# Substitutions in a nanobody against acylphosphatase

Target, an acylphosphatase from Pancrustacea: MGVDDAHQIVSVEFEVYGHVQGVYFTKYCRDRAMELGLGGWVKNSKRGTIVGKVQGTKDQVENMVNWLSRTGSPGSKIERCELRDFEYLARQDFRGFSIRF

Starting nanobody, numbered sequentially along the chain: QVQLVESGGGLVQPGGSLRLSCAASGFNLITSNMTWVRQAPGKGPEWIATIGIFGRKSYADSTKGRFTISRDNAKNTLYLQMTSLKPEDTALYYCARAPTDTVGNGDFDYRGPGTQVTVSS

Co-folded model of the target and the binder:
């Protein structure tokens, strides 16, 4: 029943709160996203958070969101992960995953 | 305009079953976290079940195993299938839409007027 939904392409923006800057979060985030076959981008915000956008199959985007919410980089202390602008796409907008500055 | 309208409540005997519906309009319910909440007279609201944007379902301990949340994307409708009903389940049941986050925030931006469920001999 949910398997077809799991392979649909989705897009979501995220903002990760906590002790998340200065701990290589964006590097680990990019590495994890690439490992899962996801596109998008991530950066350190001026607010002290990690912000970005991730796109790919719904099951792999969920895996990425779980990582952003619970694991993060070594040394990070995640308080919460907010999601915005969840949508279904016919195709991804990004072929890879980049760190922005 | 966002609207949520519940139906399917009524009077049922202990041990009985009901299916509640929540018809959504003004938004696509598969892109939101959707929740069932109940409120008995003289009590505060009680979270019952949530279905998230990724399709994960979660349930309150008080109703786990007896209630099932689901949705029908084609009808833009949320459901609560209730079985093994007890007098303690008597309450006004309503559906609500929550902002998307991963912490399980209890804030809702929209709720319906609710449908009454009364479990009585």
């Amino acid at each position: 029943m949910g398997v077809d939904d799991a392979h649909q392409i989705v897009s979501v923006e995220f903002e990760v709160y906590g002790h998340v800057q200065g701990v290589y979060f964006t590097k680990y985030c990019r590495d994890r996203a690439m490992e899962l076959g996801l596109g998008g981008w991530v950066k350190n915000s001026k607010r002290g958070t990690i912000v970005g956008k991730v796109q790919g199959t719904k099951d792999q985007v969920e895996n990425m969101v779980n990582w952003l919410s619970r694991t993060g980089s070594p040394g990070s202390k995640i308080e919460r992960c907010e999601l915005r602008d969840f949508e279904y796409l016919a195709r991804q907008d990004f072929r890879g995953f980049s760190i922005r500055f | 305009q966002v609207q949520l309208v519940e139906s399917g409540g009524g009077l049922v005997q202990p041990g009985g079953s009901l299916r509640l519906s929540c018809a959504a309009s003004g938004f696509n319910l598969i892109t939101s976290n959707m929740t069932w909440v109940r409120q008995a007279p003289g009590k505060g609201p009680e979270w019952i079940a949530t279905i998230g944007i990724f399709g994960r379902k979660s349930y309150a301990d008080s109703t786990k195993g007896r209630f099932t949340i689901s949705r029908d994307n084609a009808k833009n409708t949320l459901y609560l299938q209730m079985t093994s009903l007890k007098p303690e389940d008597t309450a006004l049941y309503y559906c609500a839409r929550a902002p998307t986050d991963t912490v399980g925030n209890g804030d809702f931006d929209y709720r319906g007027p609710g449908t009454q469920v009364t479990v009585s001999s």

All structures and binding outcomes here were computed, and none was checked by experiment.

1. The modeled complex suggested that I to R at position 30 with T to V at position 100 tightened binding relative to the starting nanobody. In CDR1, R30 lay against target Y88, as isoleucine had. In CDR3, V100 kept the contact with target L83, where a methyl in place of a hydroxyl may have better suited the leucine. Neither substitution was tested alone, and both were carried forward as the running best.

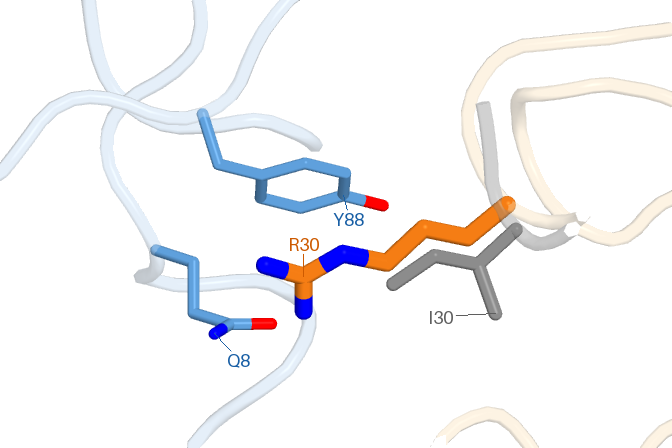
I to R at position 30 near target Q8 and Y88, with the old side chain gray, the new one orange and target residues blue. Only one of the repeated predictions is pictured each time, with dashes for its possible hydrogen bonds; the description keeps to bonds found in a majority of the models.

2. Against the running best, the design with F to R at position 54 and V to L at position 100 lost heavily on predicted affinity. It could not be placed reliably on the target. F54 in CDR2 had nestled among target K58, V61, E62, V65 and F86, a partly hydrophobic site that probably suited a ring better than a positive charge.

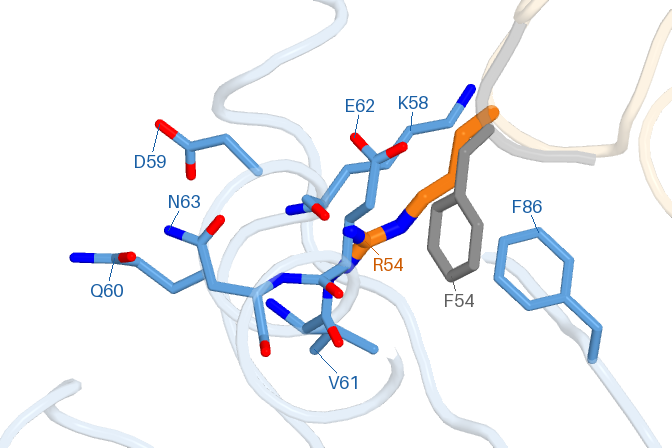
F to R at position 54, laid onto the earlier pose, with target K58, V61, E62 and F86.

3. Flagging I to P at position 53, P to L at position 99 and D to Y at position 101: predicted to be tighter than the running best. D101 had sat near the like charge of target E82. In a shifted pose, Y101 lay against target V65, S69 and L83 and hydrogen-bonded to N66. The backbones of L99 and Y101 paired with target L83 and C81, respectively, perhaps helped by removing proline's constraint at 99. P53 kept the contact with target F86 but lacked I53's backbone bond to target K58, while R30 gained a hydrogen bond to target Q8. All three substitutions were kept.

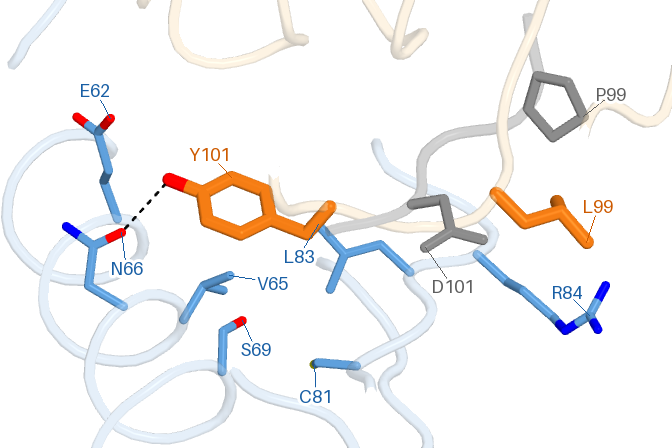
D to Y at position 101 and P to L at position 99, with target V65, N66, S69, C81 and L83.

4. Modeling suggested that R to T at position 30 with F to I at position 54 greatly loosened binding versus the running best. No dependable complex emerged. Threonine may have lacked arginine's reach toward target Q8 and Y88, and branched isoleucine may have fitted poorly where the flat ring had been.

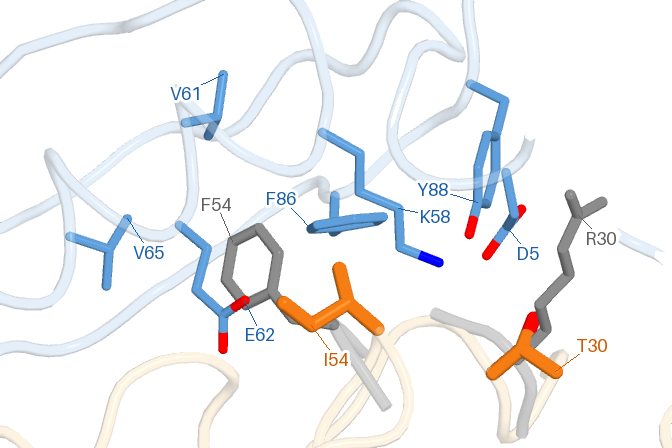
F to I at position 54 and R to T at position 30, laid onto the earlier pose, with target V61, V65, F86 and Y88.

5. Against the running best, T to Y at position 31 with L to K at position 99 fell far behind on computed affinity. T31 had touched target F86 and Y88. The larger Y31 met target L83, R84 and F86 and hydrogen-bonded to the backbone of D85 and F86. However, the pose shifted, position 99 lost its backbone bond to target L83, and R30 and P53 lost their contacts, which apparently outweighed the gains.

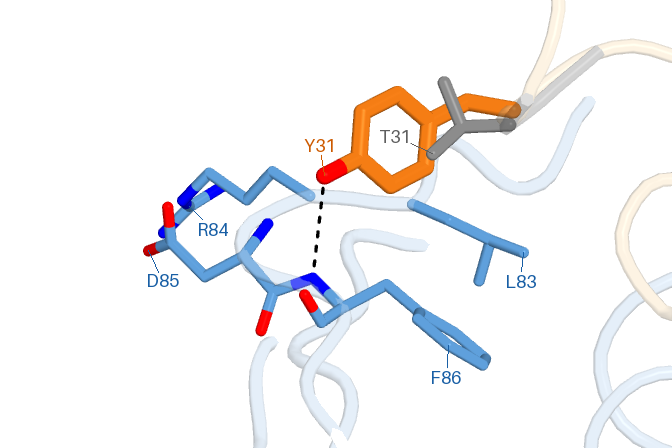
T to Y at position 31, with the old binder laid onto the new pose, beside target L83 to F86.

6. Flagging N to S at position 28 with S to Y at position 32: expected to be looser than the running best. Neither CDR1 position held a steady target contact before or after. The hydrogen bond from R30 to target Q8 disappeared, but the contacts did not clearly explain the result.

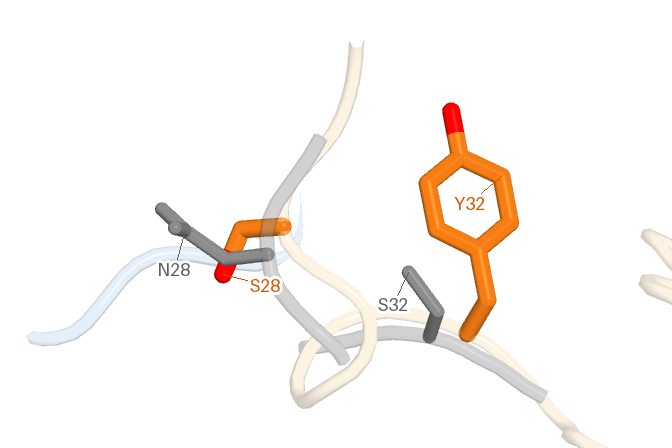
N to S at position 28 and S to Y at position 32, with no target residue close enough to draw.

7. The prediction for R to L at position 30 with Y to T at position 101 was much weaker binding than the running best. The nanobody's placement became uncertain. Leucine's side chain could not hydrogen-bond to target Q8, and threonine was probably too small to cover target V65, S69 and L83 while reaching N66.

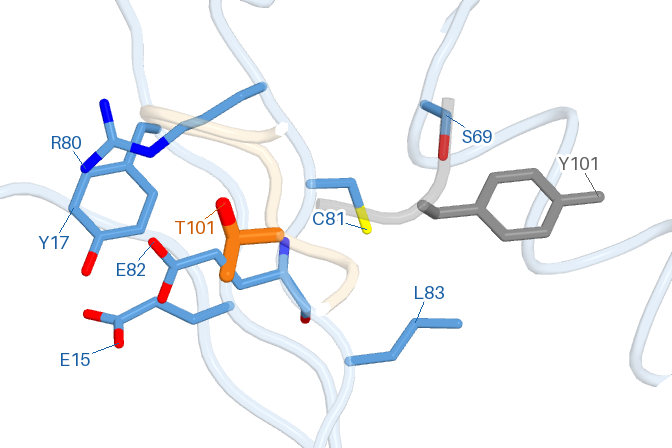
Y to T at position 101, laid onto the earlier pose, with target S69, C81, E82 and L83.

8. Against the running best, T to L at position 31 with P to M at position 53 lost by a wide margin on modeled affinity. Both original residues had rested against target F86. Two larger side chains may have crowded that ring, although there was no trustworthy pose to confirm it.

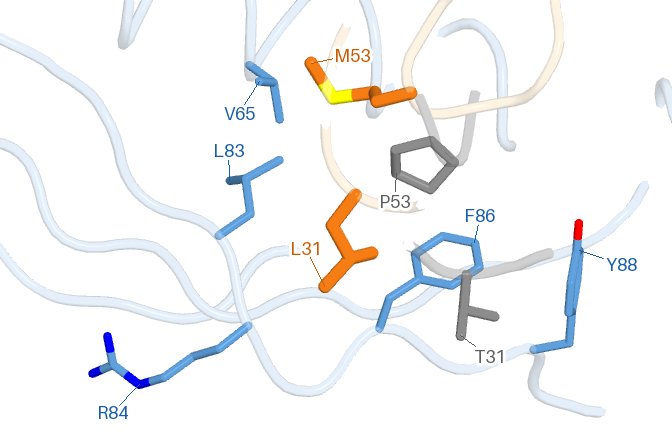
P to M at position 53 and T to L at position 31, with target L83, F86 and Y88.

9. Flagging F to N at position 54 with Y to P at position 101: predicted to be far looser than the running best. With both rings flanking target V65 removed, the model found no convincing fit. Asparagine offered little nonpolar surface, and proline may also have disrupted backbone pairing with target C81.

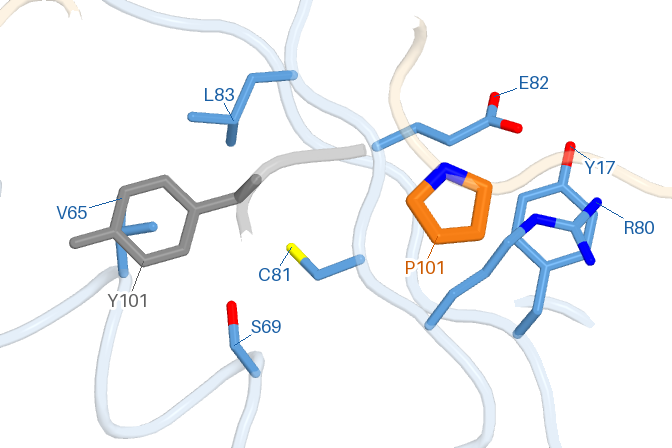
Y to P at position 101, laid onto the earlier pose, with target V65, S69, C81 and L83.

10. Modeling indicated that F to L at position 54 with L to I at position 99 sharply weakened binding versus the running best. Both substitutions preserved hydrophobicity, yet no reliable arrangement resulted. Shape probably mattered: leucine might have underfilled the site by target V61 and F86, and isoleucine branched closer to the backbone that had paired with target L83.

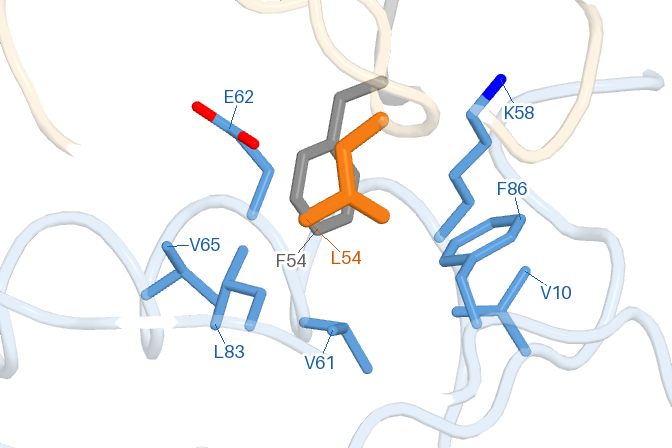
F to L at position 54, with target K58, V61, V65 and F86.

11. Against the running best, V to M at position 100 with Y to T at position 101 lost badly on predicted affinity. The binding geometry was unresolved. V100 had leaned on target R80, where methionine would be longer and more flexible. As in design 7, losing the tyrosine was a plausible cause, but was not isolated.

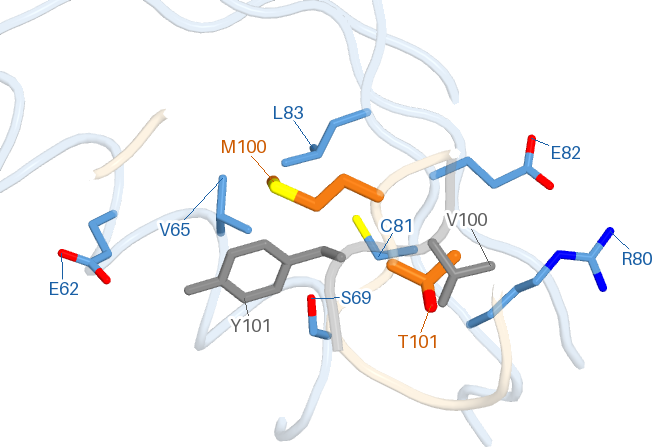
Y to T at position 101 and V to M at position 100, with target V65, S69, R80 and L83.

12. Flagging P to R at position 53 with F to S at position 54: computed to be much looser than the running best. The model could not dock it with confidence. Both CDR2 residues had offered nonpolar surfaces to target F86, and a charged chain beside a small hydroxyl probably replaced them poorly.

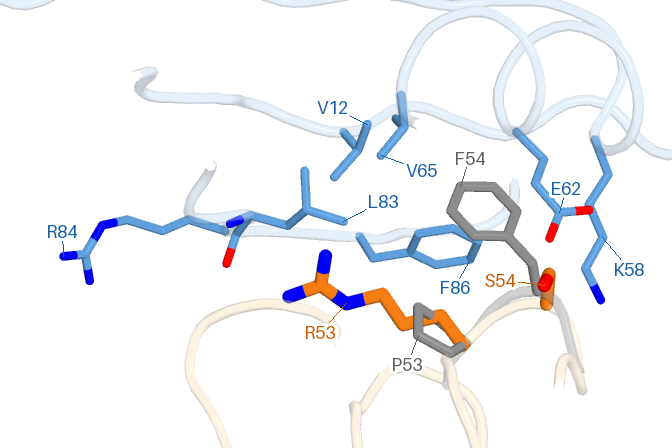
F to S at position 54 and P to R at position 53, laid onto the earlier pose, with target K58, V65 and F86.

13. The model suggested that R to L at position 56 with T to A at position 102 greatly loosened binding versus the running best. No credible pose remained. R56 had formed a salt bridge with target E62, whereas T102 had only grazed target S69, so the lost charge pair seemed the likelier cause.

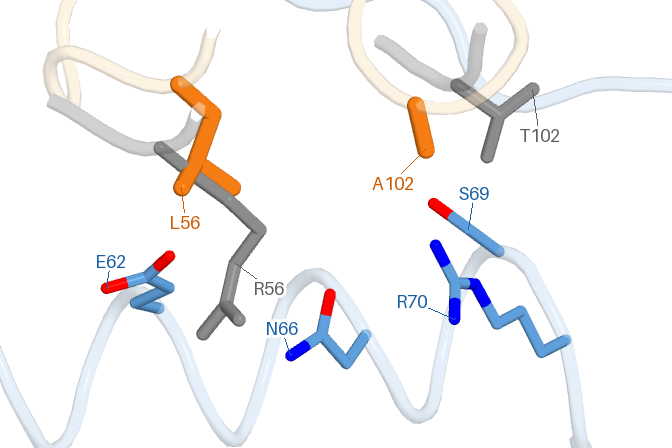
R to L at position 56 and T to A at position 102, with target E62, N66, S69 and R70.

14. Against the running best, the design with R to P at position 30, P to A at position 53 and F to Y at position 54 trailed far behind on expected affinity. Its orientation was uncertain. Tyrosine's hydroxyl may have been costly to bury near target V61 and V65, and adding one proline while removing another could have reshaped both loops.

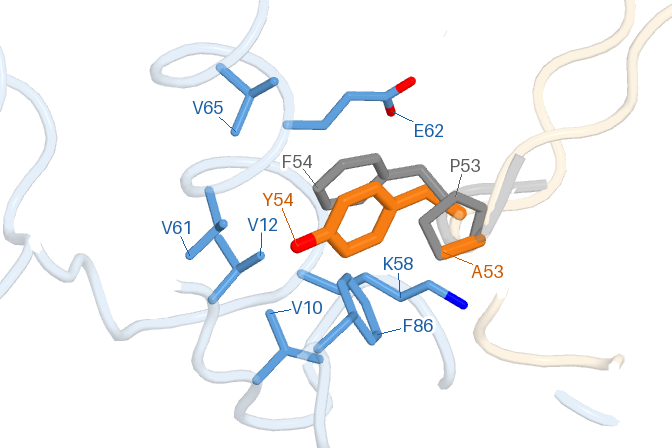
F to Y at position 54 and P to A at position 53, laid onto the earlier pose, with target V61, V65 and F86.

15. Flagging G to N at position 52 with K to I at position 57: predicted to be tighter than the running best. Neither position steadily touched the target before or after, but nearby R56 now lay against target E62 as well as pairing with its charge. The substitutions may have steadied CDR2, and both were carried forward.

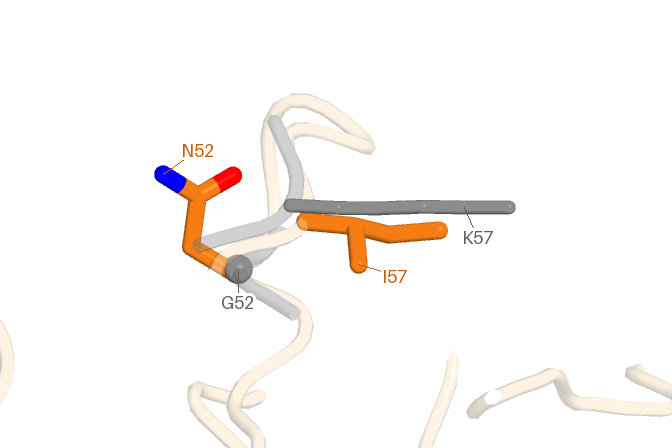
G to N at position 52 and K to I at position 57, with no target residue near enough to show.

16. The modeled complex suggested that P to Q at position 53 with L to D at position 99 loosened binding versus the running best. In a different pose, Q53 hydrogen-bonded to target D85 instead of touching F86. L99 had contacted target E82 and R84 and paired with the L83 backbone. D99 held no steady contact, possibly because target E82 repelled it.

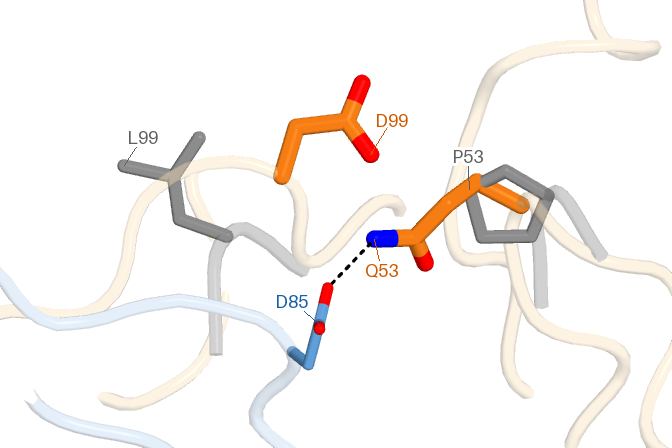
L to D at position 99 and P to Q at position 53, with the old binder laid onto the new pose, near target D85.

17. Against the running best, L to V at position 29 with G to L at position 106 won by a wide margin on predicted affinity. Neither position, in CDR1 and CDR3 respectively, made steady target contact before or after, and R30 lost its hydrogen bond to target Q8. The contacts did not explain the gain, though better loop support was one possibility. Both substitutions were kept.

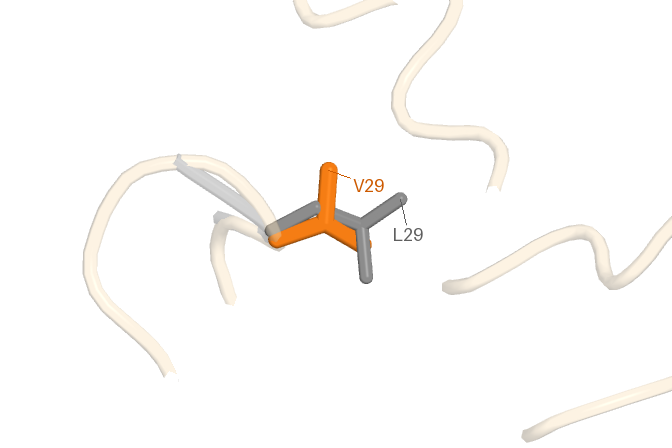
L to V at position 29, with no target residue close enough to draw.

18. Flagging R to K at position 30, F to L at position 54 and L to F at position 99: modeled as far looser than the running best. No placement was secure. Lysine kept the charge beside target Y88, but leucine again removed the ring at 54, and phenylalanine may have been too bulky beside target E82 and R84.

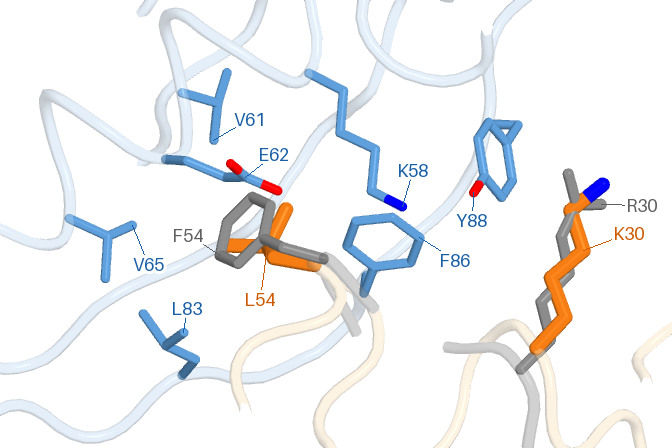
F to L at position 54 and R to K at position 30, with target V61, V65, F86 and Y88.

Design 17 was the best overall, with a confidently modeled interface and far better predicted binding than the start. It combined the substitutions from designs 1, 3, 15 and 17.

Final nanobody: QVQLVESGGGLVQPGGSLRLSCAASGFNVRTSNMTWVRQAPGKGPEWIATINPFGRISYADSTKGRFTISRDNAKNTLYLQMTSLKPEDTALYYCARALVYTVGNLDFDYRGPGTQVTVSS

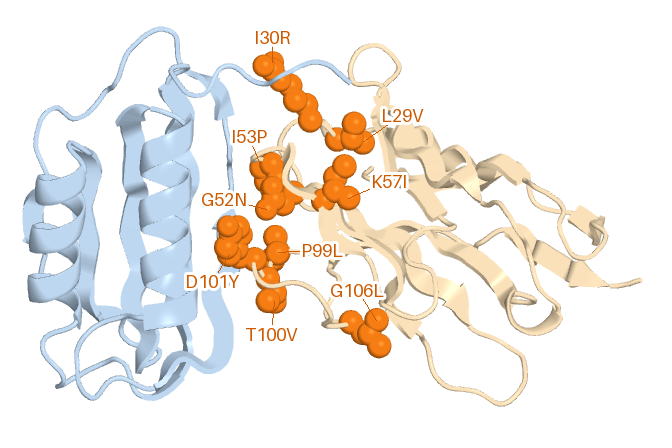
The final complex, with the target pale blue, the binder pale orange and side chains that differ from the start as orange spheres.

The predictions favored two aromatic anchors on the binder: phenylalanine at 54 against target V61, V65 and F86, and tyrosine at 101 across target V65, S69 and L83, hydrogen-bonded to N66. They also favored arginine at 56 opposite target E62, and a CDR3 backbone paired with target C81 and L83, with aliphatic L99 and V100 along that strand. Compact T31 and P53 covered target F86, and R30 lay against target Y88, while its bond to Q8 appeared dispensable. Loop positions without steady target contacts also yielded gains.

The predictions disfavored every design that replaced F54, Y101 or R56, enlarged T31 or P53, or put a charge at 99. Because substitutions always came in groups, these preferences for individual positions remained inferences.